# Designing a nanobody against a HigA family antidote protein

The target is a HigA family addiction module antidote protein from Pelagicoccus: MGTICPGEILKEDYLDPLKISQNALGRALGVSPRAINEIVHGRRSITAQMSVRLGAYFRQSPRFWLNIQTECDIREALRSEKKLTAHIRPIGSVAEDPSGYGR

The starting nanobody, numbered sequentially like the target, is: QVQLVESGGGLVQAGGSLRLSCAASGFTGKILYTHWYRQAPGKEREWVAAISGSSGSTHYADSVKGRFTISRDNAKNTVYLQMNSLKPEDTAVYYCNVQVVTAEAGIDDYWGQGTQVTVSS

In silico complex, binder last:
């Protein structure tokens, strides 16, 4: 199932329906509106601290936003998997075939 | 008045499956997200899964990815949690939480009563 990244979810599922501006969210969280804008546009990742802030504000798990961010980041990294791993060999066992390394 | 009715809990052997339901009625606003949480005795409540009220996007805690599937039936106003490959550590009371946009552009949280899931080894 395709996963929308957290900035899109924040804007489409929270800010727009709740009629909260990015400036207002920045004030509510104690962060700059620029930070909110960059998250919404996918130019800034949601950190653990930001995930805790957003969870407190929207009354959600402190893990919710970071989980979404992590899913998005891994999916993006996997698009370049061959390039990222081209020169990496799995660690071998002492005596055995390393081909059993999981995916 | 808003009501959330959870069902589908029970006793199951490890490796088995259960499907939890969260049926919602009486809402006067737009549902933002429906979440499943769980709480085992003596532990903190743990977030499990979520589904967007608008886009249907789904999200899972690492501990349940690949085993649990959250879904929504808009005609019945019901969210499901399909739990496969159950383990004893999944034993908990499972709660649904629905977040709804209020007329004043705030958020109301509604919680179900909880449904017990017990997984025997």
């Amino acid at each position: 199932m395709g996963t929308i990244c957290p900035g899109e979810i924040l804007k489409e599922d929270y800010l727009d329906p709740l009629k909260i501006s990015q400036n207002a969210l920045g004030r509510a969280l104690g962060v700059s509106p620029r930070a909110i804008n960059e998250i919404v546009h996918g130019r800034r990742s949601i950190t653990a601290q930001m995930s805790v802030r957003l969870g407190a504000y929207f009354r959600q798990s402190p893990r919710f936003w970071l989980n979404i961010q992590t899913e998005c980041d891994i999916r993006e990294a996997l698009r370049s998997e061959k390039k990222l791993t081209a020169h990496i060999r799995p660690i071998g066992s002492v005596a055995e075939d390393p081909s059993g390394y999981g995916r | 008045q808003v009501q959330l009715v959870e069902s589908g809990g029970g006793l199951v052997q490890a490796g088995g499956s259960l499907r939890l339901s969260c049926a919602a009625s009486g809402f006067t606003g737009k549902i933002l997200y429906t979440h499943w949480y769980r709480q085992a005795p003596g532990k903190e409540r743990e977030w499990v899964a979520a589904i967007s009220g608008s886009s249907g996007s789904t999200h899972y805690a690492d501990s349940v990815k690949g085993r649990f599937t959250i879904s929504r039936d808009n005609a019945k106003n019901t969210v499901y949690l399909q739990m496969n490959s159950l383990k004893p550590e999944d034993t908990a009371v499972y709660y649904c939480n629905v977040q709804v946009v209020t007329a004043e552009a705030g958020i109301d949280d509604y919680w179900g009563q909880g449904t017990q899931v017990t997984v025997s080894s």

All structures and binding effects here are model predictions, not experimental findings.

## Round 1: G106L

G106, in the binder's CDR3, only grazes target L18. Carrying G106L, the modelled complex appears less stable than the parent's. The variant has no reliable pose, so no contacts explain the loss, and the glycine stays.

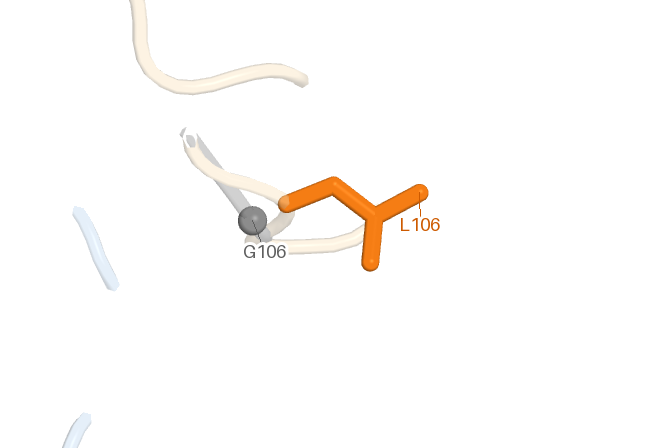
G106L laid onto the parent's pose, with the old residue gray and the new orange; target residues, blue in close-ups, are too distant to draw. Dashes in these pictures mark polar contacts in a single prediction; the text follows the consensus of the predictions, so the two can differ.

## Round 2: S52G and D109N

In the binder, S52 of CDR2 hydrogen-bonds to target D13, and D109 of CDR3 forms a salt bridge with target R59. With both changes, the predicted complex is much tighter, and this becomes the parent.

G52 makes no steady contact, and N109 hydrogen-bonds to the R59 backbone. Binder Y33 and S54 lose their hydrogen bonds to D13, while binder K30 gains packing on target P17 and Q99 a hydrogen bond to target Y14. Removing the serine may let CDR2 settle differently, but neither change can be credited alone.

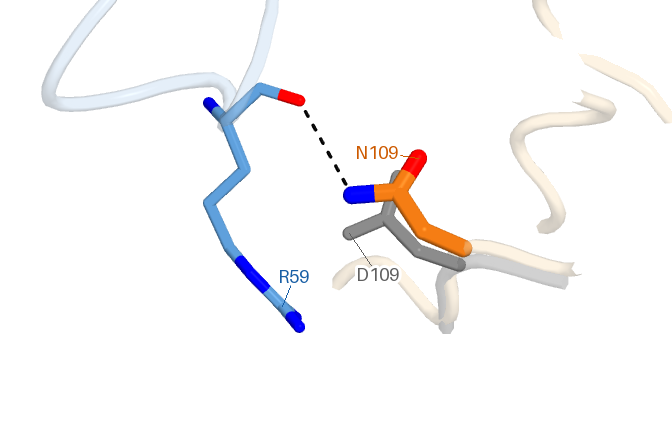
D109N beside target R59.

## Round 3: A105W

A105 in CDR3 brushes target L18. With A105W, the binder is predicted to bind much as before, so the parent stands. The indole packs on target L18 and K19, but perhaps stays too exposed to add much.

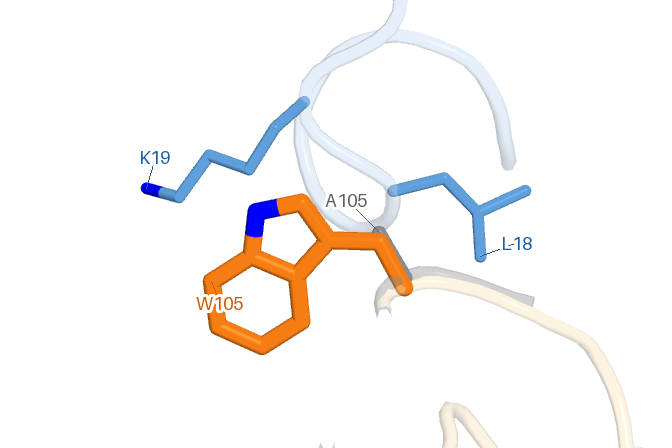
A105W with target L18 and K19.

## Round 4: A50W

A50 in CDR2 lies in light contact with target F64. The predicted grip of the A50W variant loosens sharply, and the change is dropped. No dependable pose emerges. Binder H35, W47 and H59 already surround F64, probably leaving no room for an indole.

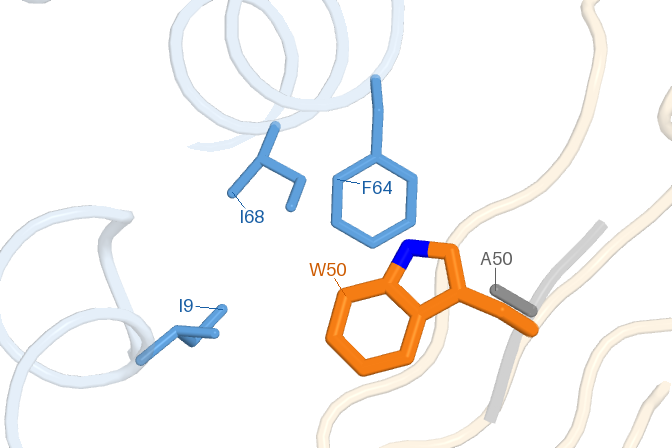
A50W with target I9, F64 and I68.

## Round 5: Q99W

Q99 in CDR3 hydrogen-bonds to target Y14 and Q60 and to the backbone of F58 and R59. In the model, Q99W seems to disfavor complex formation, so the glutamine stays. The binder docks differently, with W99 on target T3, E71 and R75. Tryptophan presumably cannot replace an amide that both donates and accepts hydrogen bonds.

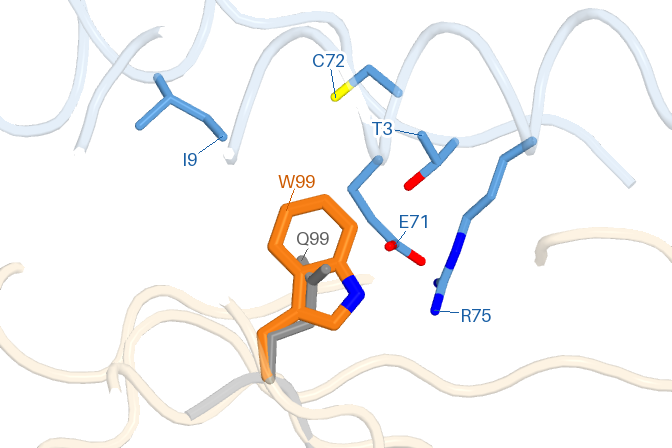
Q99W with target T3, I9, E71, C72 and R75, the parent laid onto the new pose.

## Round 6: K30M and S55L

K30 in CDR1 rests on target P17, and S55 in CDR2 hydrogen-bonds to target D13. Carrying both changes, the modelled complex appears less stable, and neither is kept. The binder adopts another pose, with M30 on target Q60 and F64 and L55 on P17 and L18. Losing the hydroxyl beside D13 may matter, though the effects cannot be separated.

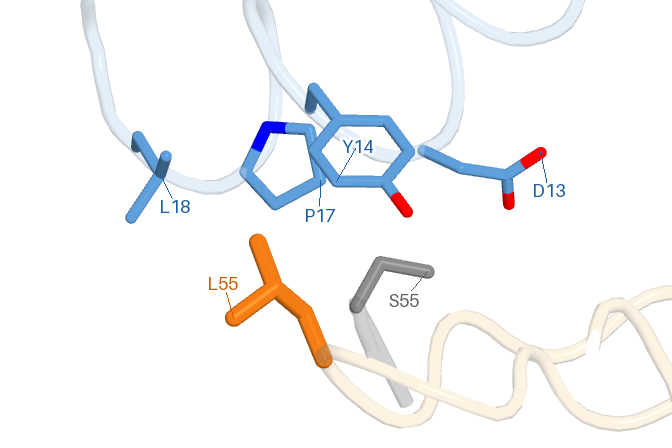
S55L with target D13, Y14, P17 and L18, the parent laid onto the new pose.

## Round 7: L32F

L32 in CDR1 nestles against target Y14, P17 and L18. The predicted complex with L32F is looser than the parent's, and the leucine stays.

F32 keeps only Y14. Binder Y33 regains its hydrogen bond to target D13 and CDR3 adds some packing, but binder K30, Y33 and S55 lose contacts with target P17, I9 and D13, respectively. A branched side chain seems to fit this patch better than a flat ring.

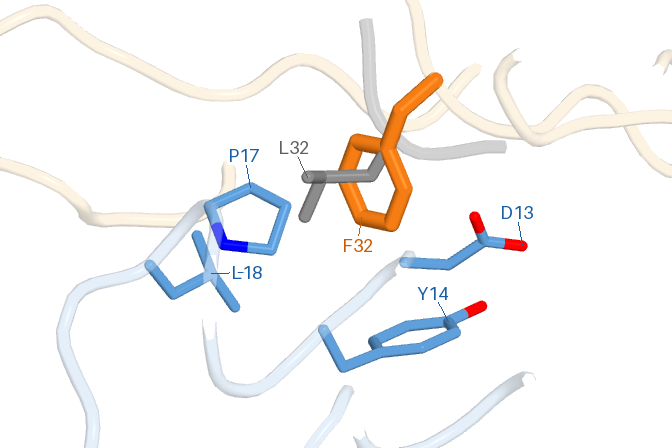
L32F with target D13, Y14, P17 and L18.

## Round 8: E104P

E104 in CDR3 has no lasting contact with the target. With E104P, the binder is expected to bind more avidly, and the variant becomes the parent.

P104 packs on target K19, while binder A105 gains a backbone-to-backbone hydrogen bond with target L18 and packs on I20. Binder K30 leaves target P17. Proline restricts the backbone and plausibly holds CDR3 in a shape that pairs with this target loop.

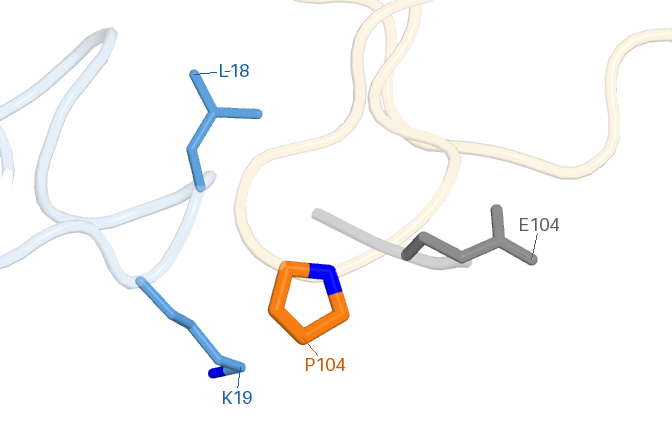
E104P with target L18 and K19, the parent laid onto the new pose.

## Round 9: S54K and G106L

S54 in CDR2 just reaches target D13, and G106 in CDR3 grazes target L18. The pair's predicted grip neither tightens nor loosens, so the parent stands. Both new side chains remain marginal, and the lysine forms no salt bridge with D13.

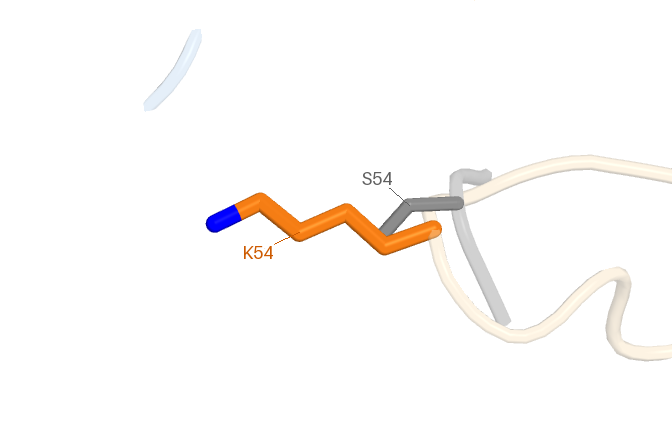
S54K, with no target residue near enough to draw.

## Round 10: A50L and H59V

In CDR2, A50 lightly touches target F64, and H59 packs on target F64 and I68. Together the changes seem to disfavor the modelled complex, and both are discarded.

The pose shifts, with L50 on F64 and V59 on target I4 and E71. Binder S54 and T58 gain backbone hydrogen bonds, but binder L32 slides off target P17 and L18 toward D13. Extra bulk at 50, loss of the histidine ring, or both may unseat the binder.

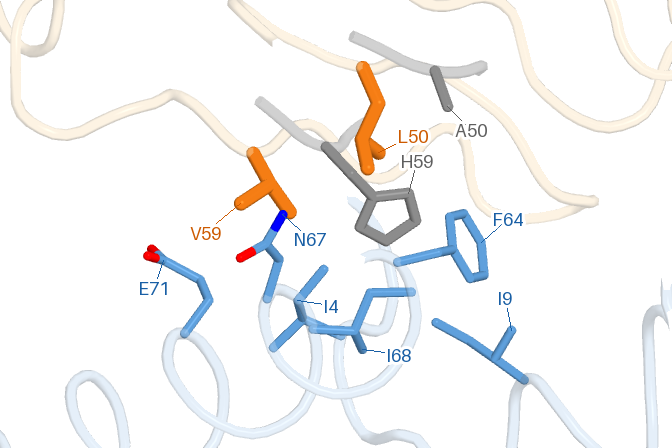
H59V and A50L with target I4, I9, F64, N67, I68 and E71.

## Round 11: A50S and G53T

The CDR2 residues A50 and G53 skim target F64 and D13, respectively. Carrying both changes, the modelled complex appears as stable as the parent's, and neither is adopted. S50 packs on F64, T53 makes no steady contact, and the binder's S55 backbone gains a hydrogen bond to D13. Position 50 apparently accommodates small side chains.

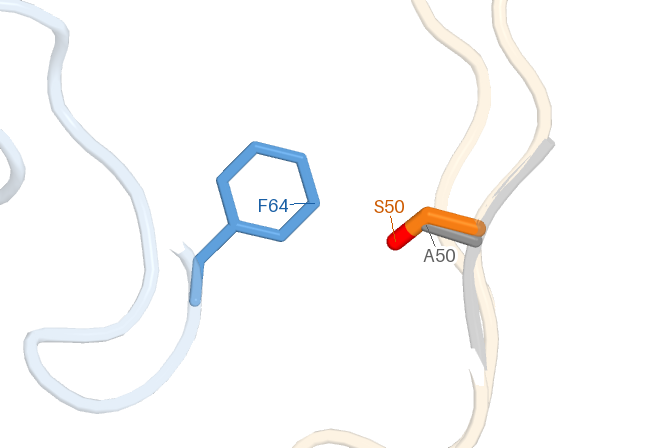
A50S beside target F64.

## Round 12: G106L

G106 in CDR3, still grazing target L18, is now changed alone in the P104 parent. The predicted complex is likely no different, and the glycine is retained. L106 hardly reaches L18. The changes adopted since round 1 may have made the loop more tolerant, though the contacts do not show how.

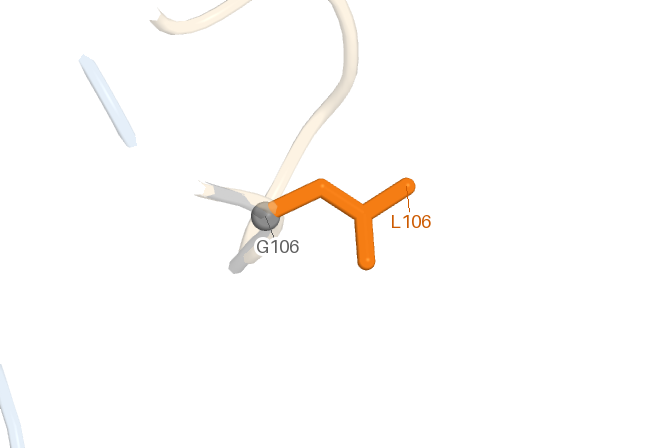
G106L, with no target residue within drawing distance.

## Round 13: D108G

D108 in CDR3 sits at the fringe of target R59. With D108G, the binder is expected to bind just as before, so the parent stands. G108 is equally peripheral, suggesting the carboxylate contributes little.

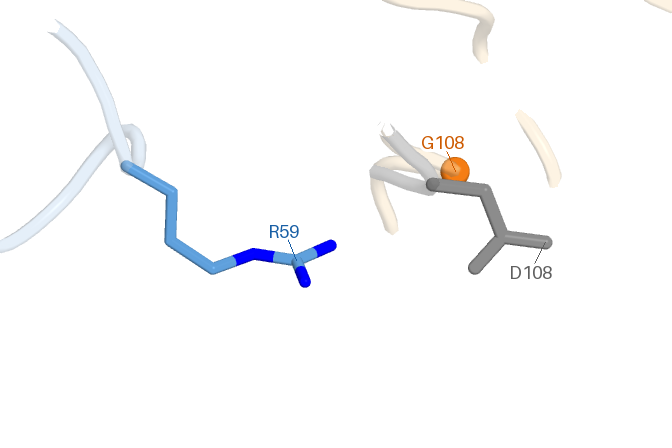
D108G near target R59.

## Round 14: S57Q and N109D

S57 in CDR2 brushes target I4, and N109 in CDR3 hydrogen-bonds to the target's R59 backbone. The predicted grip of this variant is essentially unchanged, and it is set aside.

Q57 packs on I4 and D109 restores the salt bridge with R59, while binder Y37 loses its packing on target S61. This hints that S52G mattered more in round 2, although S57Q could be masking a cost of the aspartate.

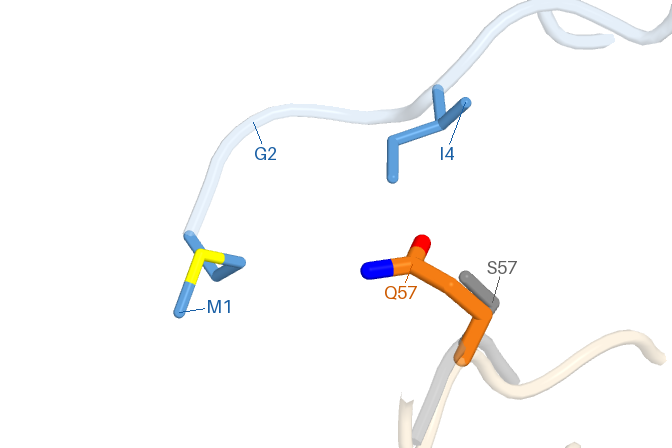
S57Q with target M1, G2 and I4.

## Round 15: D108F

D108 in CDR3 remains at the edge of target R59. D108F seems to leave the modelled complex unaffected and is not kept. The ring scarcely meets R59, though the binder's S55 backbone gains a hydrogen bond to target D13. With aspartate, glycine and phenylalanine faring alike, position 108 probably lies outside the working interface.

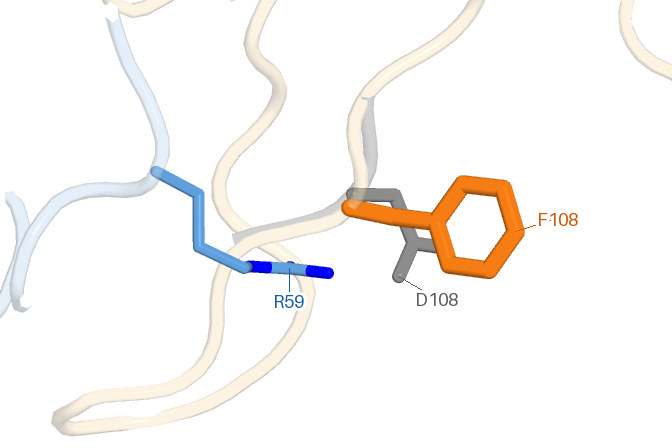
D108F near target R59.

## Round 16: Y33G

Y33 in CDR1 packs on target I9, D13, Y14 and F64. Carrying Y33G, the modelled complex appears more stable, and this becomes the parent.

G33 has no steady contact, but binder A50 now packs on F64, and binder S54 packs on target E12 and hydrogen-bonds to its backbone. For all its contacts, the tyrosine may have been a wedge keeping CDR2 from seating closely.

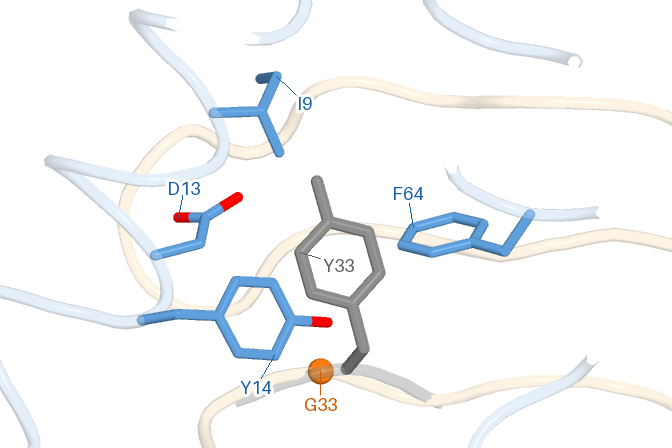
Y33G with target I9, D13, Y14 and F64.

## Round 17: G52R

G52 in CDR2 lies in slight contact with target D13. The predicted complex with G52R is far looser, so the glycine stays. No credible pose is found. Despite the nearby target acids E12 and D13, arginine is probably too large for a spot where the loop approaches so closely.

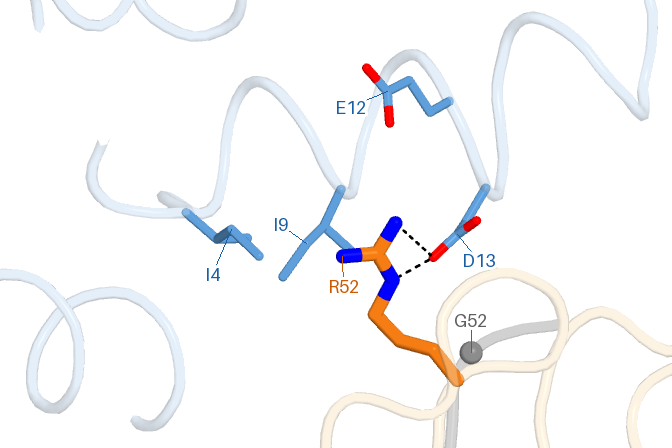
G52R with target I4, I9, E12 and D13.

## The final design

The best design comes from round 16 and carries Y33G, S52G, E104P and D109N. It is predicted to bind far better than the starting nanobody, with a confidently modelled interface.

Its sequence is: QVQLVESGGGLVQAGGSLRLSCAASGFTGKILGTHWYRQAPGKEREWVAAIGGSSGSTHYADSVKGRFTISRDNAKNTVYLQMNSLKPEDTAVYYCNVQVVTAPAGIDNYWGQGTQVTVSS

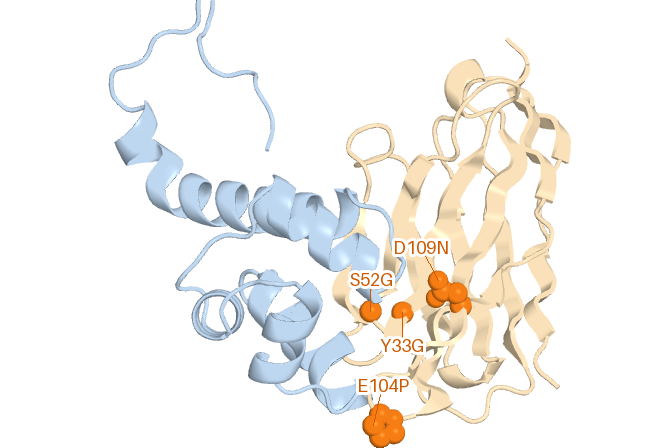
The final complex, with the target pale blue, the binder pale orange and the changed side chains as orange spheres.

## What this target wants

The predictions favor close cover of two hydrophobic patches. Target F64 is enclosed by binder H35, W47, H59 and a small residue at 50. The target's Y14, P17 and L18 suit a leucine at binder position 32, with V101 and I107 adding aliphatic packing.

Around these, the models favor hydrogen bonds, many involving backbone. Binder Q99 engages target F58 and Q60, I107 and N109 engage R59, and framework Y37 and Y60 engage S61 and N67. Binder S54 and S55 meet target E12 and D13, apparently helped by glycines at 33 and 52. Proline at binder position 104 seems to set A105 against target L18 and I20.

The predictions argue against bulk at binder positions 33, 50 and 52, phenylalanine at 32 and tryptophan at 99. Larger hydrophobic side chains at 105, 106 and 108 bring no computed gain. Here the predicted improvements come with smaller side chains and a more constrained loop.